User: The target is an IrrE N-terminal-like domain-containing protein from Varibaculum, possibly just one domain of it. What is the site like?

Target: MIYPDWWEESPPSLESLTAWCEKHQVDLFMDVEMPGDWQGIYIDDLRAIYINRRTPASWLVPVLAHETFHAVARHDGHQAAPVEARIDEAVAQEIIDPEEYRFWETQYGWSTGGIASALNLPRWTVEAYRRKLAQTHPVTL

Starting binder: KYISPNGVEISPEHLPKVKKLEKIIKGLKKISKALIKEFKKEKSSKNKEKLLYLILTAKYLQHLPSWKIEAKEEEDARN

Predicted starting complex, target first:
């Protein structure tokens, strides 16, 4: 998987991801009228990231971070589930502080929704974080 | 047994429906490519906005027929 160069630096911010887009000549459009419940999308033919106007401001960092993976890889459209899952895991690793996650897990247990609400993050970031944990500590199904 | 491009095993009884959906998705990809071409040529901001929405709609519909994503969407909606 190709990683954006911001991934190895510090935890991303809206400011740093916006600067990344400018540096890599990726157009960024916020508050876009989009169909359905998509949070954002990268369209390679337009070299542009579009963020759904209904995406909460507190989720802009993980959503934009996710789309930069598509931008650096020059992906055309939605990728297969394994590719999307690996991107989600990489974003979650940078967005979610392990100590803060463990604190909220102690409070909410296995509630993905509760932990995501406490972290003020999209559910898919917590789901991806938990998938990565399960890979290092396998559970019997 | 038929394995779809997404790695989902498809029973023989569902295969005709899956092939029809794959043909529809191919058509949607051609439509989105044509819309992007018109978007790049368009100079009116109002018309560009309409074309963008059509492009986004075509991209969204290309995603919808996935069996795995349908199951995940139902789970996400419940939470």
């Amino acid at each position: 998987m190709i990683y954006p160069d911001w991934w190895e630096e510090s935890p991303p911010s809206l400011e740093s991801l916006t600067a990344w887009c400018e540096k890599h000549q990726v157009d960024l459009f916020m508050d876009v009228e989009m169909p359905g419940d998509w949070q954002g999308i990268y369209i390679d033919d337009l070299r542009a990231i579009y963020i759904n106007r209904r995406t909460p401001a507190s989720w802009l960092v993980p959503v934009l971070a996710h789309e930069t993976f598509h931008a650096v890889a020059r992906h055309d459209g939605h990728q297969a589930a394994p590719v999307e899952a690996r991107i989600d895991e990489a974003v979650a690793q940078e967005i979610i502080d392990p100590e803060e996650y463990r604190f909220w897990e102690t409070q909410y247990g296995w509630s993905t929704g509760g932990i995501a609400s406490a972290l003020n993050l999209p559910r898919w970031t917590v789901e991806a974080y938990r998938r990565k944990l399960a890979q290092t500590h396998p559970v019997t199904l | 047994k038929y394995i779809s491009p997404n790695g989902v095993e498809i029973s023989p009884e569902h295969l005709p429906k899956v092939k029809k959906l794959e043909k529809i998705i191919k058509g949607l990809k051609k439509i989105s490519k044509a819309l992007i071409k018109e978007f790049k040529k368009e100079k009116s901001s109002k018309n560009k906005e309409k074309l963008l929405y059509l492009i986004l709609t075509a991209k969204y519909l290309q995603h919808l027929p996935s069996w795995k994503i349908e199951a995940k969407e139902e789970e996400d909606a419940r939470n």

Expert: The target offers a loop from Val32 to Trp38, strand residues Ile41, Ile43 and Tyr50, helical Asp45 and Leu46, and a stretch from Asp76 to Ala81. Two helices of the 79-residue minibinder face it. All structures, and all verdicts on whether a change strengthens, weakens or maintains binding, come from computation rather than measurement. Each step changes the binder's template, the best design so far.

User: Take Phe39 to Leu, Leu52 to Phe, Leu56 to Val and Lys72 to Arg. Phe39 touches target Leu46, Leu52 target Tyr50, and Leu56 target Met34 and Pro35; Lys72 has no steady partner.

Expert: This scores far below the template, and no reliable complex emerges. Reshaping several hydrophobic contacts at once may spoil the fit.

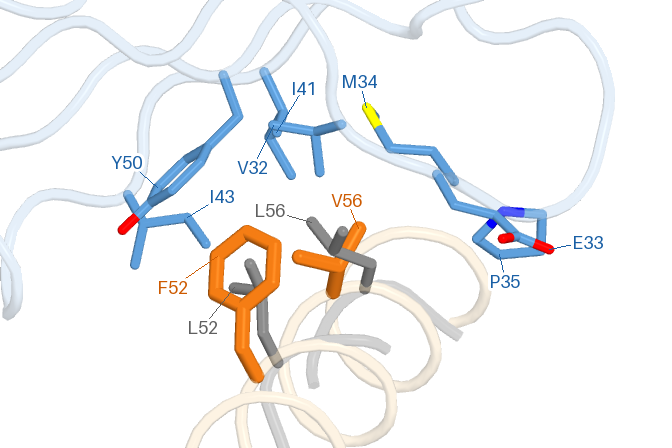
Leu56 to Val and Leu52 to Phe near target Met34, Pro35 and Tyr50, with old side chains gray, new ones orange and target residues blue. Here and below, any dashes link polar atoms that lie close in one sampled model; the discussion ignores those that don't recur across predictions.

User: What about Phe39 to Tyr, Tyr53 to Leu, Leu56 to Tyr and Asn79 to Glu? Tyr53 lies against target Glu33, Met34 and Pro35, beside Leu56; Asn79 is free.

Expert: The calculation strongly disfavors it and leaves the placement uncertain. A ring at 56 might crowd the loop that Tyr53 covered.

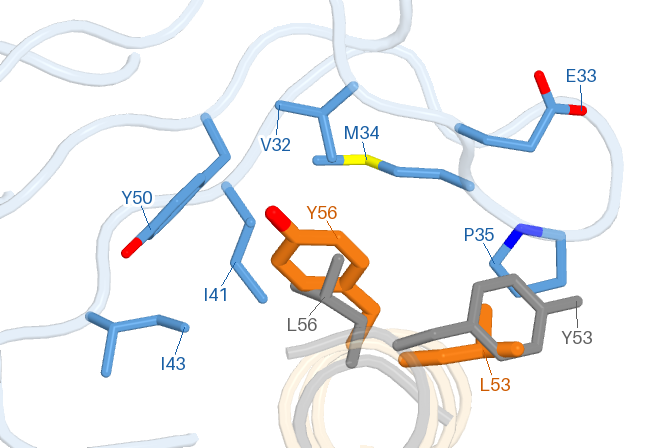
Leu56 to Tyr and Tyr53 to Leu near target Glu33, Met34 and Pro35.

User: And Ser4 to Thr with Lys59 to Leu? Ser4 is off the interface; Lys59 rests on target Trp38 and Ile41 and forms a salt bridge with Asp76.

Expert: The pair is superior by the score and becomes the template. Leu59 gives up the bridge but adds target Ile43, while Thr4 stays clear. Leucine probably suits this greasy patch better than a charged side chain.

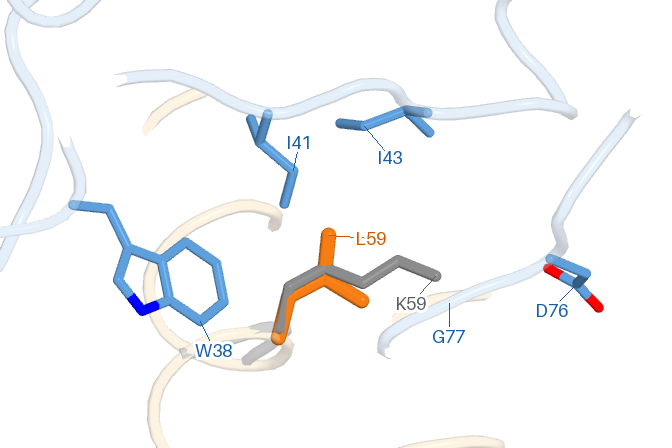
Lys59 to Leu among target Trp38, Ile41, Ile43 and Asp76.

User: Consider Ile36 to Arg and Lys40 to Tyr. In the first helix, both touch target Leu46; Ile36 also meets Asp45, whose backbone hydrogen-bonds to Lys40.

Expert: They are expected to hurt badly, with no dependable docking. These bulkier side chains may fit poorly around target Leu46.

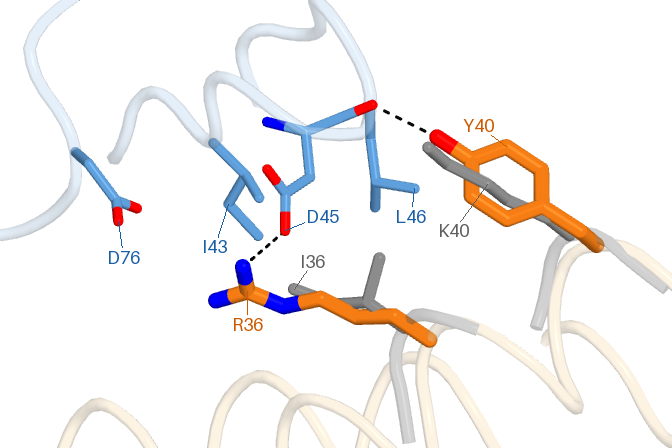
Ile36 to Arg and Lys40 to Tyr beside target Asp45 and Leu46.

User: How about Phe39 to Tyr, Lys40 to Met, Leu59 to Arg and Tyr60 to Phe? The first two flank target Leu46, Leu59 fills the greasy patch, and Tyr60 covers target Gly36 and Trp38.

Expert: Binding is much less likely, by the model, which finds no convincing arrangement. Burying arginine's charge is one plausible cost.

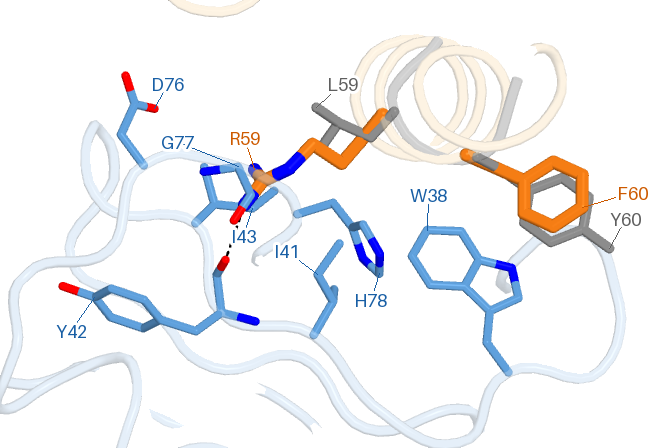
Leu59 to Arg and Tyr60 to Phe near target Trp38, Ile41 and Ile43.

User: Try Lys29 to Arg, Lys43 to Thr, Glu70 to Asp and Lys72 to Phe. None holds a steady target contact.

Expert: This scores above the template and replaces it. Arg29 forms a salt bridge with target Asp76, and Asp70 hydrogen-bonds to target His78, against which binder Ser66 now packs instead of His63. Thr43 and Phe72 stay clear, so the new polar links are the likeliest explanation.

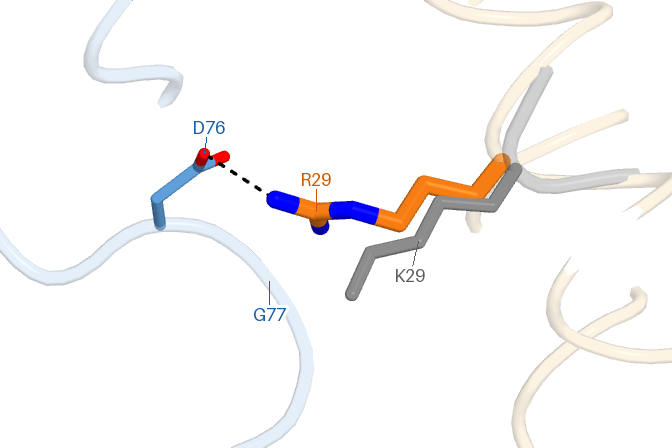
Lys29 to Arg near target Asp76 and Gly77.

User: Next are Arg29 to Pro, Tyr53 to Ile, Ile55 to Thr and Tyr60 to Arg. Arg29 pairs with target Asp76, Ile55 grazes target Ile43, and both tyrosines cover the Pro35 loop.

Expert: The result is far inferior by the score, with no trustworthy placement. Proline may disrupt the first helix, and the loop loses both rings.

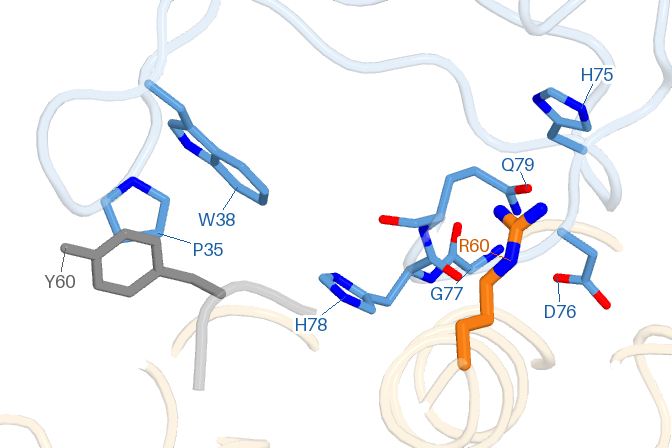
Tyr60 to Arg, overlaid on the earlier design's pose, near target Pro35 and Trp38.

User: What of Arg29 to Leu, Tyr53 to Phe, Leu59 to Lys and Ser66 to Thr? They meet target Asp76, the Met34 loop, the Trp38 patch and His78, respectively.

Expert: The set is heavily disfavored by the calculation. Phe53 keeps its loop contacts and binder His63 packs on target His78 again, but Leu29 and Thr66 lose their partners. Lys59 recovers target Asp76 and drops Ile43, suggesting that this bridge cannot offset the losses.

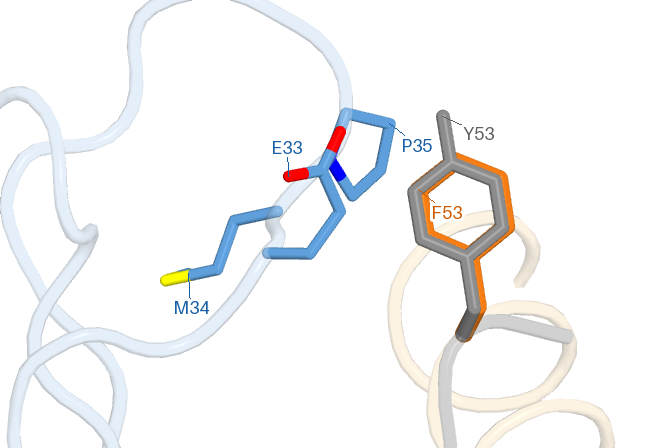
Tyr53 to Phe against target Glu33, Met34 and Pro35.

User: And Arg29 to Tyr, Tyr53 to Thr, Ile55 to Pro and Leu59 to Val? These positions meet target Asp76, the Met34 loop, Ile43 and the Trp38 patch.

Expert: It falls far below the template in score, and its position is unresolved. Proline could kink the second helix, while smaller neighbors leave gaps.

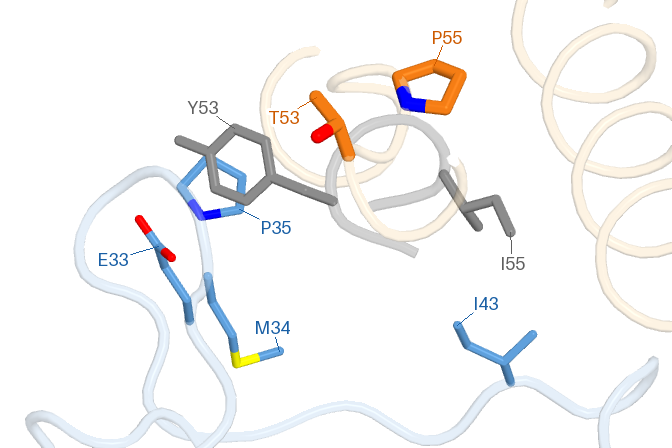
Tyr53 to Thr and Ile55 to Pro, overlaid on the earlier design's pose, near target Met34, Pro35 and Ile43.

User: Take Leu61 to Arg, Pro65 to Leu, Ser66 to Gly and Trp67 to Arg. Ser66 packs on target His78, Trp67 brushes it, and the others have no partner.

Expert: The calculation favors this, making it the template. Gly66 and Arg67 only graze target His78, binder His63 gains a hydrogen bond to it, and Arg61 and Leu65 stay clear. Removing a proline may steady the helix, though no change is isolated.

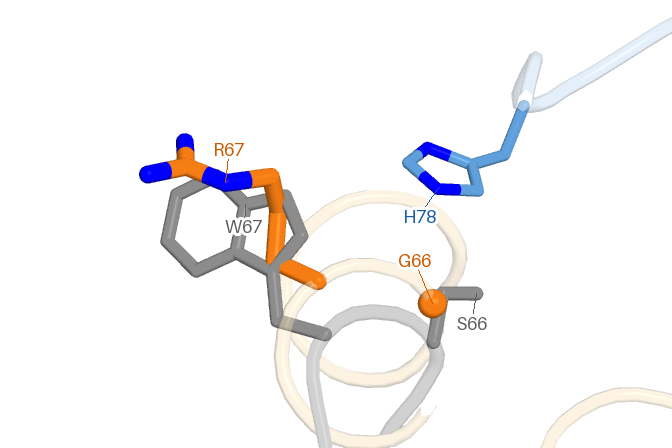
Ser66 to Gly and Trp67 to Arg beside target His78.

User: What about Leu52 to Lys, Tyr53 to Asn, Gly66 to Ala and Asp70 to Leu? The first two cover target Tyr50 and the Met34 loop, Gly66 skims His78, and Asp70 hydrogen-bonds to target His78 and Ala81's backbone.

Expert: A large drop in binding is expected. Lys52 keeps target Tyr50, Ala66 packs on His78, and binder Asn6 reaches Ala80 and Ala81. However, Asn53 scarcely meets the loop, Leu56 leaves target Met34, and the hydrogen bonds from binder positions 63 and 70 vanish, which probably outweighs those gains.

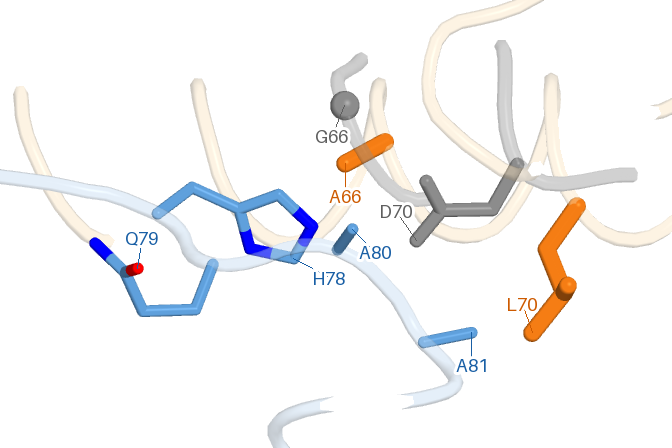
Asp70 to Leu and Gly66 to Ala near target His78 and Ala81.

User: Consider Leu56 to Met and Glu75 to Ile. Leu56 touches target Met34 and Pro35; Glu75 has no partner.

Expert: This design is more likely to bind, by the model, and is carried forward. Met56 keeps those contacts and adds target Val32, Ile43 and Tyr50, although binder Tyr60 leaves Pro35. With Ile75 off the interface, methionine's flexible reach probably explains the gain.

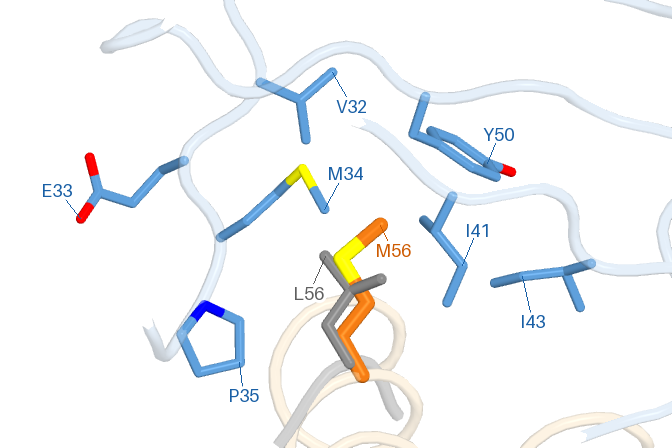
Leu56 to Met among target Val32, Met34, Pro35, Ile43 and Tyr50.

User: How do Tyr60 to Leu and Gly66 to Gln fare? Tyr60 packs on target Gly36 and Trp38 and hydrogen-bonds to Asp37; Gly66 skims His78.

Expert: They are inferior by the score. Leu60 meets target Pro35 and Trp38 but cannot make the hydroxyl's bond. Gln66 packs on target His78, while binder Asp70 loses Ala81. Either loss could matter.

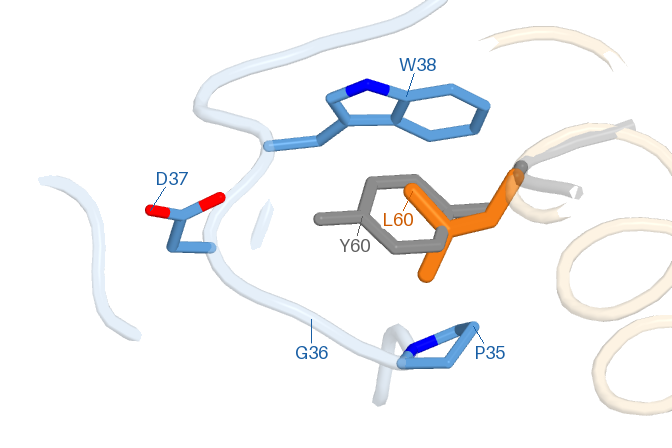
Tyr60 to Leu near target Pro35, Gly36, Asp37 and Trp38.

User: And Lys33 to Leu with Leu59 to Val? Lys33 bridges target Asp45 and Asp76; Leu59 touches target Trp38, Ile41 and Ile43.

Expert: The pair scores far lower. Leu33 forfeits the bridges, Val59 and Met56 both lose target Ile43, and binder Asp70 leaves Ala81. Lost charge pairing and looser packing probably combine.

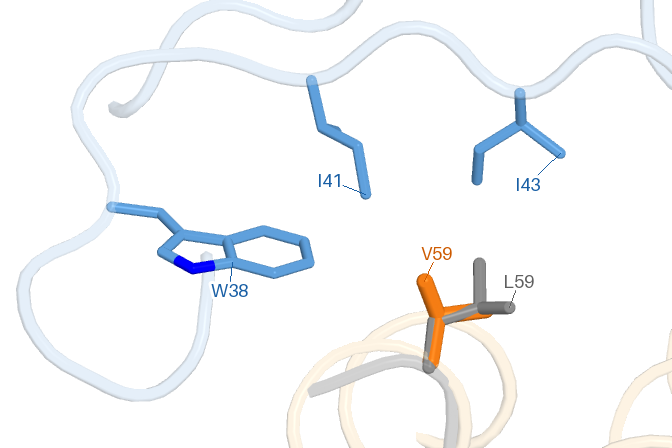
Leu59 to Val near target Trp38, Ile41 and Ile43.

User: Try Arg29 to Gln, Tyr53 to Gly, Tyr60 to Phe and Asp70 to Leu. Their target partners include Asp76, Met34, Asp37 and His78, respectively.

Expert: These are expected to hurt greatly. Gln29 and Gly53 lose contact, and Met56 trades target Val32 for Ile41. Phe60 and Leu70 still pack but make no hydrogen bonds, suggesting that packing cannot replace the polar links.

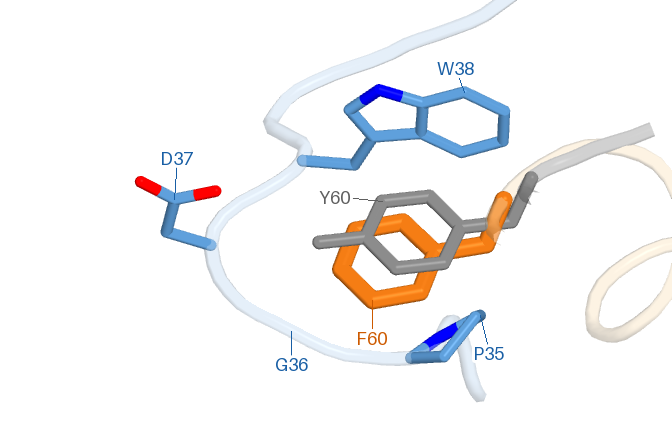
Tyr60 to Phe near target Pro35, Gly36, Asp37 and Trp38.

User: What of Lys33 to Gln, Phe39 to Leu, Leu52 to Tyr and Tyr53 to Phe? They meet the target's Asp45 and Asp76, Leu46, Tyr50 and Met34 loop.

Expert: The calculation strongly disfavors them. Gln33 loses the bridges, while Leu39 keeps target Leu46. Tyr52 adds target Val32 and a backbone hydrogen bond to Glu33, but Phe53 detaches, Met56 loses Val32 and Met34, and Leu59 loses Trp38. Since Phe53 kept its contacts earlier, Tyr52 may be displacing its neighbors.

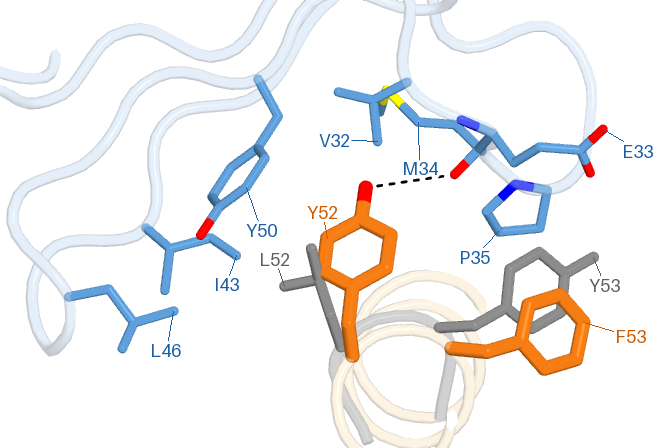
Leu52 to Tyr and Tyr53 to Phe near target Val32, Glu33, Met34 and Tyr50.

User: Take Tyr53 to Asp, Met56 to Arg, Leu59 to Gln and Arg67 to Ser. The first three cover the target's Met34 loop and hydrophobic strand residues; Arg67 brushes His78.

Expert: This is far less likely to bind, by the model, and yields no credible complex. Polar groups probably suit that oily surface poorly.

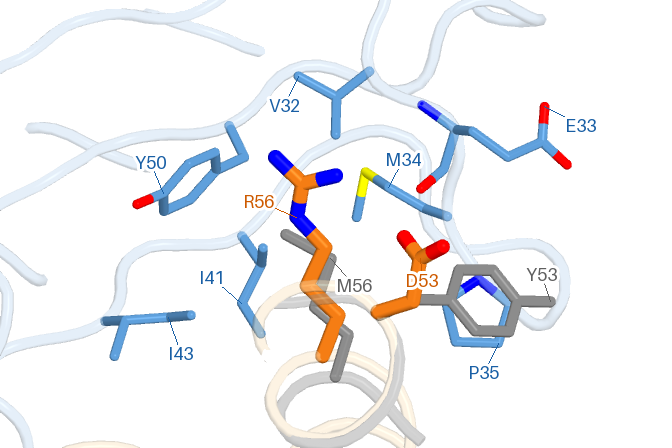
Met56 to Arg and Tyr53 to Asp, overlaid on the earlier design's pose, near target Glu33, Met34, Ile43 and Tyr50.

User: Which design is best overall?

Expert: The template that introduces Met56 and Ile75 scores far above the start, with a confidently predicted interface.

Final binder: KYITPNGVEISPEHLPKVKKLEKIIKGLRKISKALIKEFKKETSSKNKEKLLYLIMTALYRQHLLGRKIDAFEEIDARN

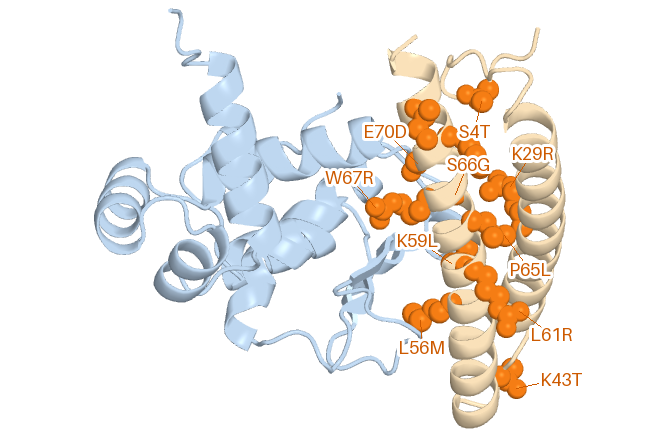
The final complex, with the target pale blue, the binder pale orange and side chains that differ from the start as orange spheres.

User: What does this target want?

Expert: The predictions favor a hydrophobic center: binder Leu52 on target Tyr50, Tyr53 on the Met34 loop, flexible Met56 reaching Val32 and Ile43, and Leu59 against Trp38, Ile41 and Ile43. Binder Ile36, Phe39 and Lys40 surround target Leu46.

At the rim, they favor positive Arg29 and Lys33 facing target Asp76 and Asp45, and hydrogen bonds from Tyr60 to target Asp37, His63 to His78, and Asp70 to His78 and Ala81.

They disfavor designs that shrink the central side chains or give them a charge, add helical prolines or remove the rim's polar links. Because changes always come in groups, each residue's individual role remains an inference.